# Changing a minibinder against a MarR family regulator

The target is a MarR family transcriptional regulator from Alphaproteobacteria.

Target sequence: MTQPTDKQLATLGAAFNTFTRRYKLADALGPEKPLNELDKQALFYVAEHPECGPSDIARFLAVPHTTISSATDRLAKRGLLKRTRPEEDRRAVALDLSDEGRRRVEGFLAAYRELHLRMLQPLSTAERDAFVGMITKIVYDEG

Starting binder: GKEELKEALKKEKDKLEKAFERLIERLEKEGKEDSETYKAAKQYLKWLRESFEELLDEEFDEFNGDVFLDMYDDFYQVLKAL

Co-folded model of the target and the binder:
Amino acid sequence: MTQPTDKQLATLGAAFNTFTRRYKLADALGPEKPLNELDKQALFYVAEHPECGPSDIARFLAVPHTTISSATDRLAKRGLLKRTRPEEDRRAVALDLSDEGRRRVEGFLAAYRELHLRMLQPLSTAERDAFVGMITKIVYDEG
Amino acid sequence: GKEELKEALKKEKDKLEKAFERLIERLEKEGKEDSETYKAAKQYLKWLRESFEELLDEEFDEFNGDVFLDMYDDFYQVLKAL
Repeated sequence: MTQPTDKQLATLGAAFNTFTRRYKLADALGPEKPLNELDKQALFYVAEHPECGPSDIARFLAVPHTTISSATDRLAKRGLLKRTRPEEDRRAVALDLSDEGRRRVEGFLAAYRELHLRMLQPLSTAERDAFVGMITKIVYDEG
Repeated sequence: GKEELKEALKKEKDKLEKAFERLIERLEKEGKEDSETYKAAKQYLKWLRESFEELLDEEFDEFNGDVFLDMYDDFYQVLKAL
């Protein structure tokens, strides 16, 4: 198998830099106060794992527990998370989205959908299928 | 070390804050207080101050330079878009 060309590698780098900038702008612009990436990822984890504990988030994101404690404190102060204590273990903390947290997650997902629509707009139907297939292959390649 | 990094990042945040202030002042001199750009600049300046005050107040437990820089870049991108 031949090596990718220098031109291909440079084109890929420039494209990813552009997309990274567009995603950050989509996260930052809008009617809501911006969230940093760590806090956003913690919020998304809670959205997918209701009643999770802070240790679950720290393990998933591969960051220290104290880092997650700070992130969940910020999210709770913004009214995006709720904390409850299970009856079985009052020392434990269970995390859930508040109604505002759920709206915020839905807002992020809507913004990403718009970005993805614009990304795919210049492609034909066949090109979209191929692009999605290639990205999926790249992202989930084990080796 | 860590205190030097925190001070350097605070100085960069102060520069960004002043850039938002200069944008707002320019728009006021141009009589553009009704513009969407002016309203956005005012709102984001308020959010910038709140966000960095929160991050800087965590100095004992978990000042995270990466979190700070990520937030800085978000506001920087907003400023460029305005």

All structures and binding outcomes here are computational predictions, and none has been measured.

## Leu55 to Phe

Phe at binder position 55, in helix 2, is predicted to weaken binding. Leu55 rests against target Arg74, where a rigid ring may fit less well, but the mutant cannot be placed reliably.

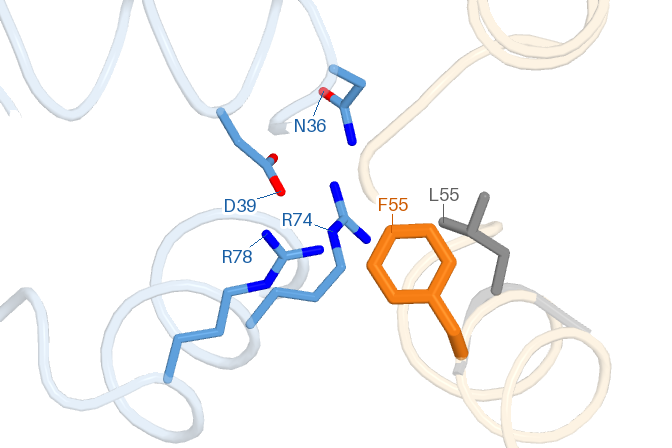
Leu55 to Phe overlaid on the earlier pose, with the old side chain gray, the new one orange, and target Asn36, Asp39, Arg74 and Arg78 blue. The close-ups each come from a single predicted structure, whose polar contacts are dashed; the discussion ignores those that don't recur across predictions.

## Glu50 to Gln, Glu54 to His and Val67 to Ser

The calculation disfavors this trio. Originally, Glu50 forms a salt bridge with target Lys33, Glu54 meets target Arg74, and Val67 touches target Asn36 and Leu38. The new arrangement is uncertain, though removing acids beside basic residues plausibly hurts.

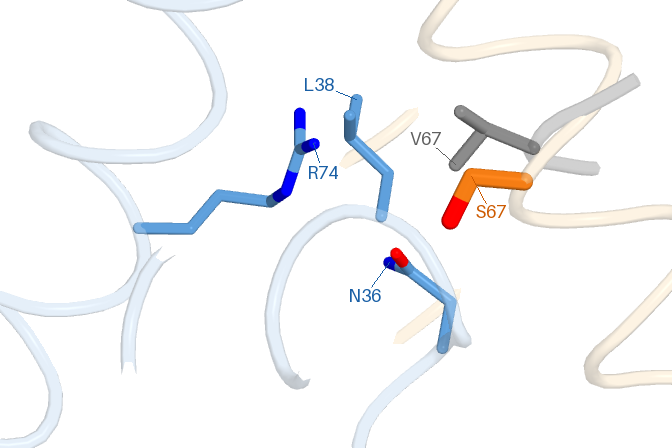
Val67 to Ser on the earlier pose, with target Asn36, Leu38 and Arg74.

## Glu25 to Lys

This charge reversal in helix 1 is predicted to strengthen binding, and the mutant becomes the best design so far. Neither side chain touches the target consistently, so contacts don't explain the gain.

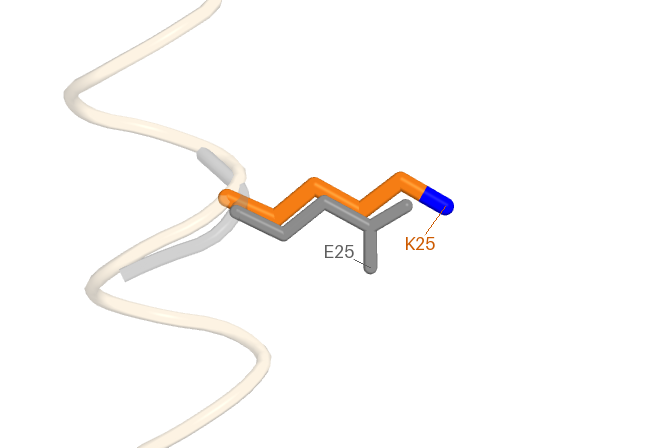
Glu25 to Lys, with no target residue close enough to draw.

## Tyr44 to Lys, Ser51 to Asp and Phe75 to Tyr

Together these are predicted to destabilize the complex. Lys44 keeps the hydrogen bonds to the backbone of target Ala28 and Gly30, and Asp51 adds salt bridges to target Lys33 and Arg78. However, Tyr75 only grazes target Pro34, where Phe packed, and packing is lost between Trp47 and target Pro31 and between Asp73 and target Lys24. The added charge pairs apparently don't compensate.

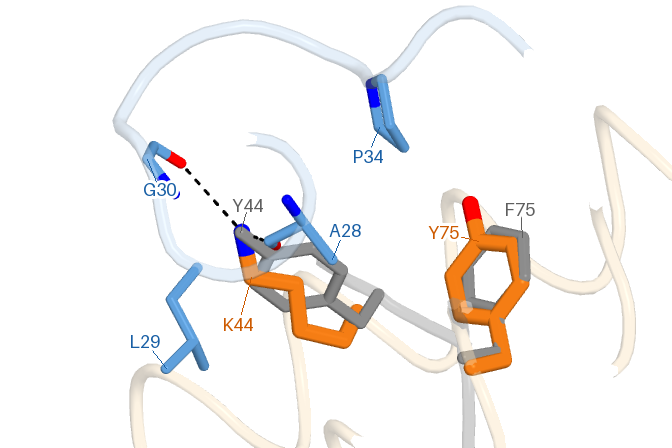
Tyr44 to Lys and Phe75 to Tyr, with target Ala28, Leu29, Gly30 and Pro34.

## Phe63 to Gln, Met71 to Tyr and Asp73 to Trp

These helix 3 changes are strongly disfavored by the calculation. They disturb Phe63 on target Val63, Pro64 and Thr67, Met71 on target Pro34 and Asn36, and Asp73's salt bridge to target Lys24. No dependable pose emerges, and the blame can't be divided.

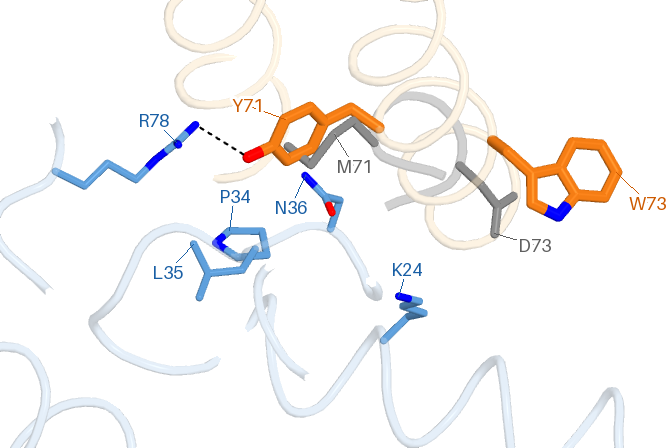
Met71 to Tyr and Asp73 to Trp, with target Lys24, Pro34, Leu35 and Asn36.

## Trp47 to Ile, Leu55 to Gln and Asp73 to Tyr

Predicted binding is far weaker with this combination, and its geometry is unresolved. Trp47 lies along the target loop from Pro31 to Pro34, a span Ile probably cannot cover. The leucine against target Arg74 and an acid paired with target Lys24 also go.

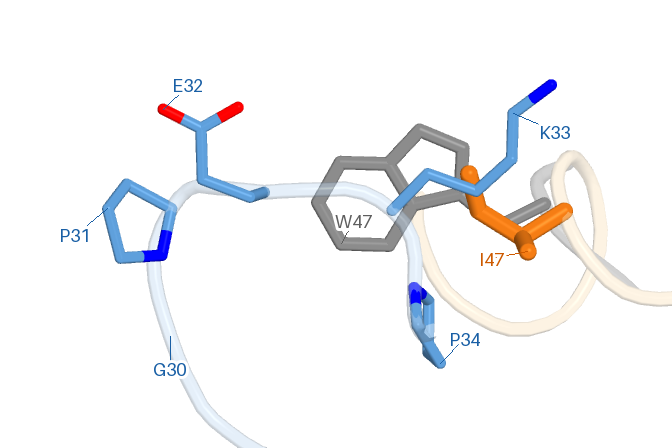
Trp47 to Ile on the earlier pose, with target Gly30 through Pro34.

## Phe52 to Tyr, Glu58 to Ala and Val67 to Ala

This set is predicted to stabilize the complex greatly, and all three changes join Lys25 in the best design so far. Position 52 makes no lasting target contact either way. Ala58, in a loop, gives up a salt bridge to target Arg74, while Ala67 keeps target Asn36 but leaves Leu38.

Elsewhere, Glu54 gains a salt bridge to target Lys33, Asn64 a hydrogen bond to target Arg74, and Phe68 packing on target Asn36. Tyr44 lets go of target Leu29 and Gly30, and Trp47 of target Pro31. The smaller side chains may let the binder settle differently.

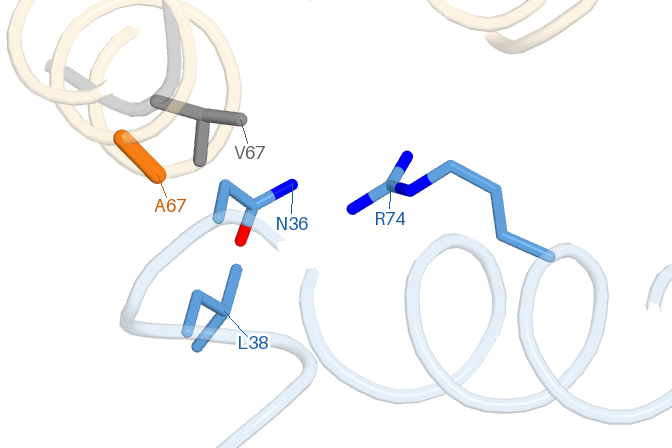
Val67 to Ala, with target Asn36, Leu38 and Arg74.

## Tyr44 to Gln, Asn64 to Asp and Gln77 to Glu

The mutant is predicted to bind much more weakly. Gln44 keeps the backbone hydrogen bond to target Ala28 but loses the ring's packing there. Asp64 turns the hydrogen bond with target Arg74 into a salt bridge, and Glu77 reaches target Arg21. These contacts don't readily explain so large a loss.

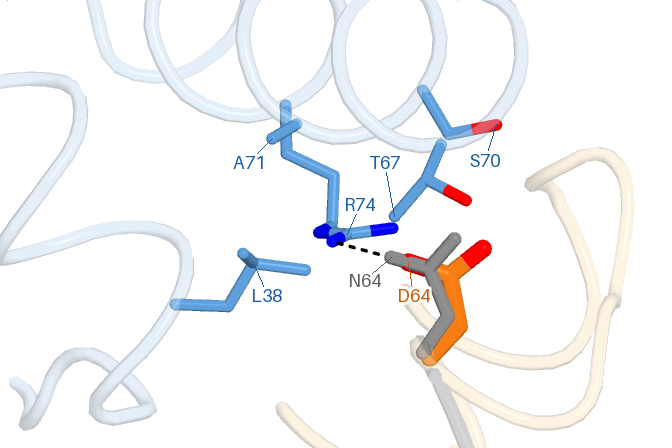
Asn64 to Asp, with target Leu38, Thr67, Ser70, Ala71 and Arg74.

## Asp74 to Tyr

Tyr at this helix 3 position is disfavored by the calculation. The ring lies against target Lys24 and Ala28 but forfeits Asp's salt bridge to that lysine, suggesting that the charge is worth more than extra packing.

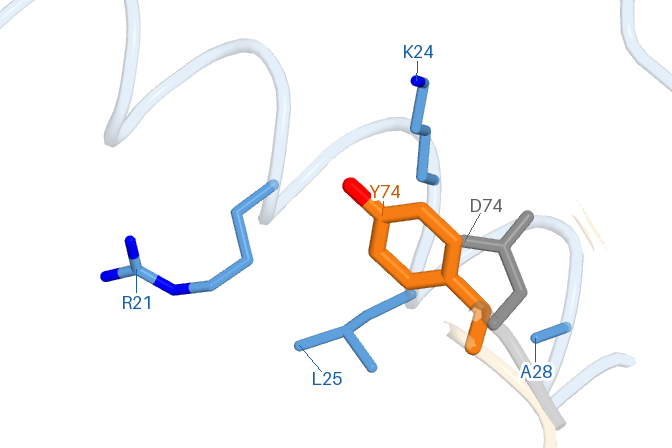
Asp74 to Tyr, with target Arg21, Lys24, Leu25 and Ala28.

## Ala67 to Val

Restoring Val67 is predicted to weaken binding sharply. It keeps target Asn36 and regains Leu38, but its branched side chain may hold helix 3 away from a better fit. This reversal isolates Ala67 as an important part of the earlier gain.

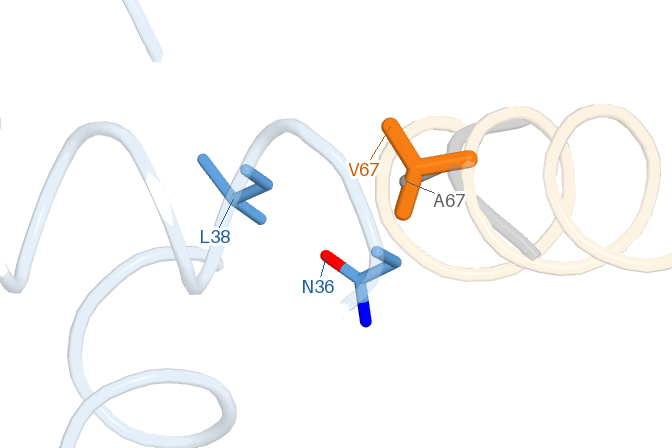
Ala67 to Val, with target Asn36 and Leu38.

## Tyr44 to Lys

Alone, Lys44 leaves predicted binding about the same, so Tyr stays. Lys loses the packing on target Ala28 but hydrogen bonds to the backbone of both that residue and target Gly30, apparently an even trade.

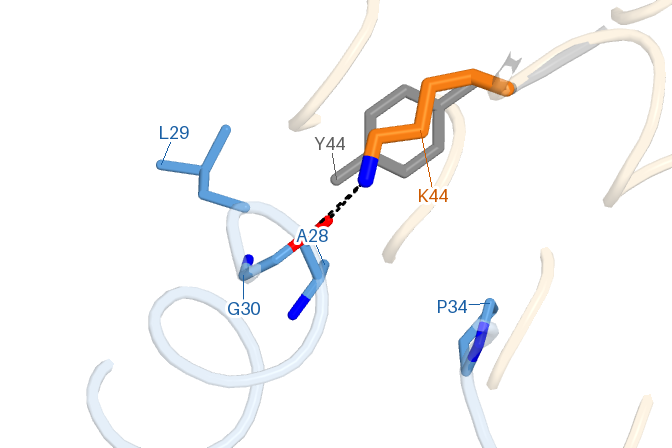
Tyr44 to Lys, with target Ala28, Leu29, Gly30 and Pro34.

## Glu50 to Lys, Glu59 to Val and Met71 to Val

The calculation heavily disfavors these changes and finds no convincing pose. Lys50 puts a positive charge where Glu paired with target Lys33, and Val71 probably lacks Met's reach across target Pro34, Leu35 and Asn36. Glu59 only brushes target Ser70, making the other two likelier causes.

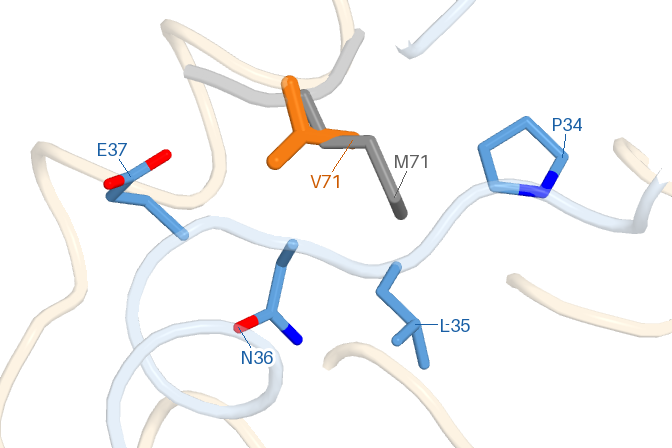
Met71 to Val on the earlier pose, with target Pro34 through Glu37.

## Glu54 to Ser

Ser at this helix 2 position is predicted to destabilize the complex severely. Glu54 bridges target Lys33 and Arg78. The mutant's placement is uncertain, but a short, neutral side chain can replace neither salt bridge.

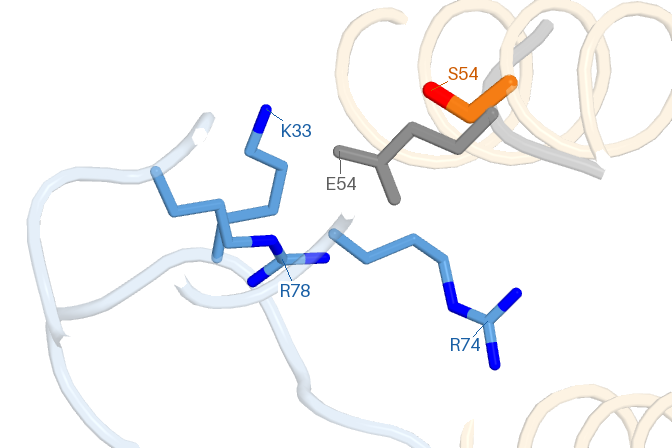
Glu54 to Ser on the earlier pose, with target Lys33, Arg74 and Arg78.

## Ala67 to Glu

With Glu67, computed binding falls steeply. Like Val, it touches target Leu38 as well as Asn36. Two chemically different residues fare similarly, which points to size as the problem.

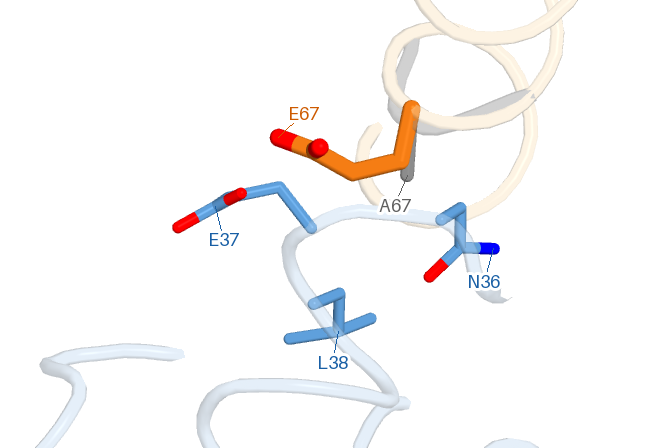
Ala67 to Glu, with target Asn36, Glu37 and Leu38.

## Asp70 to Trp

Placing Trp here in helix 3 is predicted to weaken binding. It packs against target Thr20 and Lys24 and makes a backbone hydrogen bond with the latter, while Asp73 and Asp74 also gain packing. Losing Asp70's salt bridge to target Lys24 seems to outweigh all that.

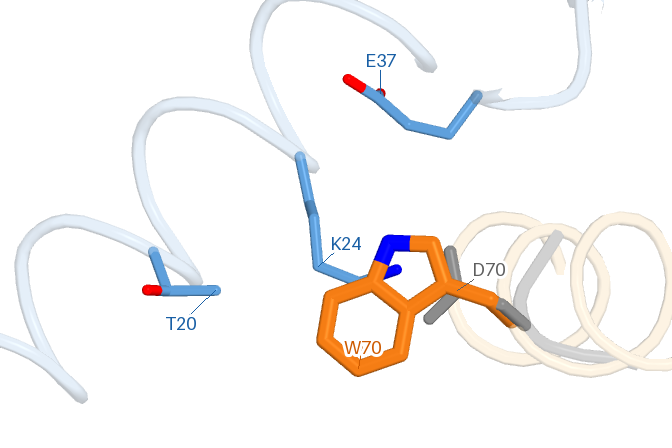
Asp70 to Trp, with target Thr20, Lys24 and Glu37.

## Asp57 to Glu, Asp74 to Lys and Phe75 to Tyr

This mutant is strongly disfavored by the calculation and has no trustworthy pose. Asp57 has no regular target partner, but Lys74 may repel target Lys24, which Asp attracted. Tyr75 also adds a hydroxyl to the ring that sat on target Pro34.

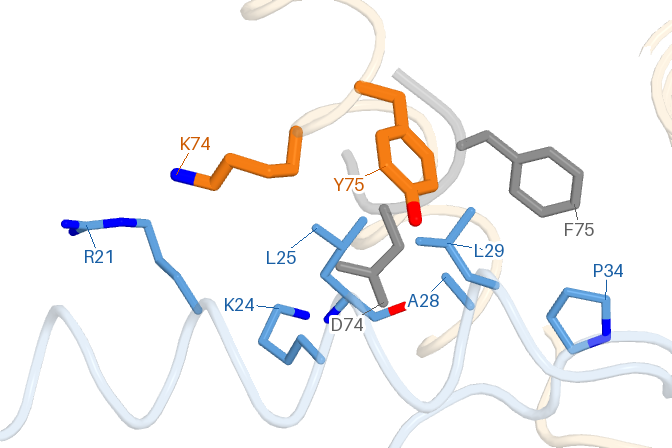
Phe75 to Tyr and Asp74 to Lys on the earlier pose, with target residues including Lys24, Ala28 and Pro34.

## Phe75 to Lys

Lys at position 75 is predicted to weaken binding greatly. Phe75 offers target Pro34 an aromatic face, a good match for proline's ring. A flexible, charged chain is probably a poor substitute, although its own contacts are unresolved.

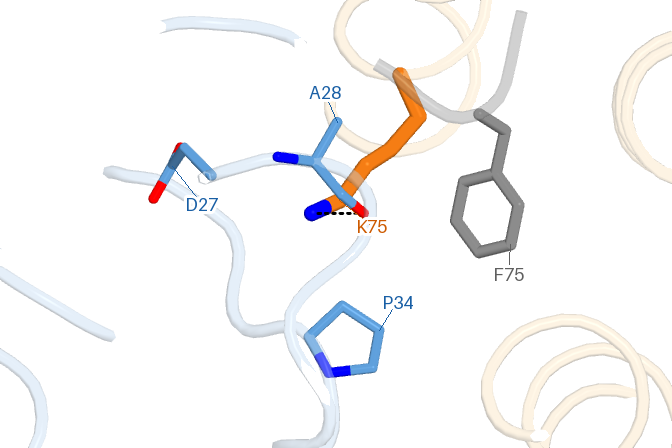
Phe75 to Lys, with target Asp27, Ala28 and Pro34.

## Asp61 to Tyr

This loop change is predicted to destabilize the complex markedly, leaving the pose in doubt. Asp61 nestles against target Thr67 and hydrogen bonds to it, a close pairing that Tyr may be too long to reproduce.

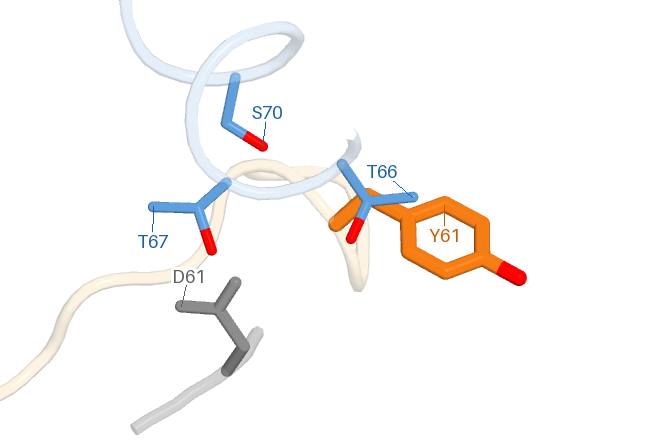
Asp61 to Tyr on the earlier pose, with target Thr66, Thr67 and Ser70.

## Phe63 to Tyr

The calculation is essentially indifferent to Tyr63, so Phe is kept. Both rings cover target Val63, Pro64 and Thr67, and the hydroxyl appears to be tolerated without adding anything.

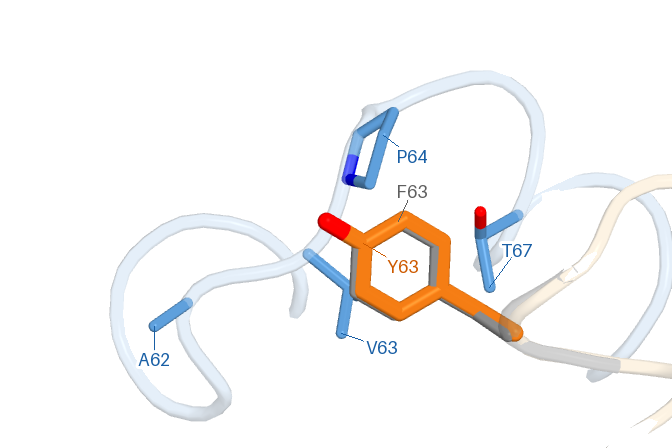
Phe63 to Tyr, with target Ala62, Val63, Pro64 and Thr67.

## The final design and what the target wants

The overall best design carries Glu25 to Lys, Phe52 to Tyr, Glu58 to Ala and Val67 to Ala. It is predicted to bind far better than the start, with a confidently modelled interface.

Final binder: GKEELKEALKKEKDKLEKAFERLIKRLEKEGKEDSETYKAAKQYLKWLRESYEELLDAEFDEFNGDAFLDMYDDFYQVLKAL

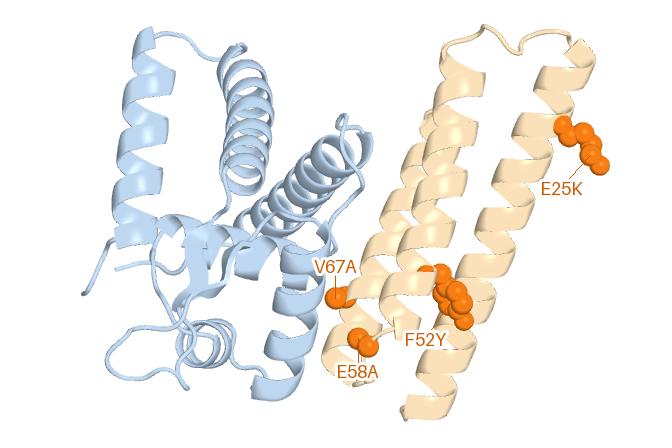
The final complex, with the target pale blue, the binder pale orange and side chains that differ from the start as orange spheres.

The predictions favor a nonpolar center on binder helices 2 and 3, with Trp47, Met71 and Phe75 around target Pro34 and Val78 on target Ala28 and Leu29. Of these, only Phe75 is tested alone. Beside target Asn36, position 67 does best as a small Ala.

Around that center, they favor acids: Glu50 and Glu54 for target Lys33, Glu54 also for target Arg78, Asp70 and Asp74 for target Lys24, and Asp61 for target Thr67. Neutral Asn64 and Phe68 meet target Arg74. There is some latitude at position 44, where Tyr or Lys can donate a hydrogen bond to the target backbone, and at 63, where Phe or Tyr serves.

The predictions argue against enlarging Ala67, putting Lys at 75, shortening Glu54 to Ser, or trading the aspartates at 61, 70 and 74 for bulky rings, even when a change adds contacts.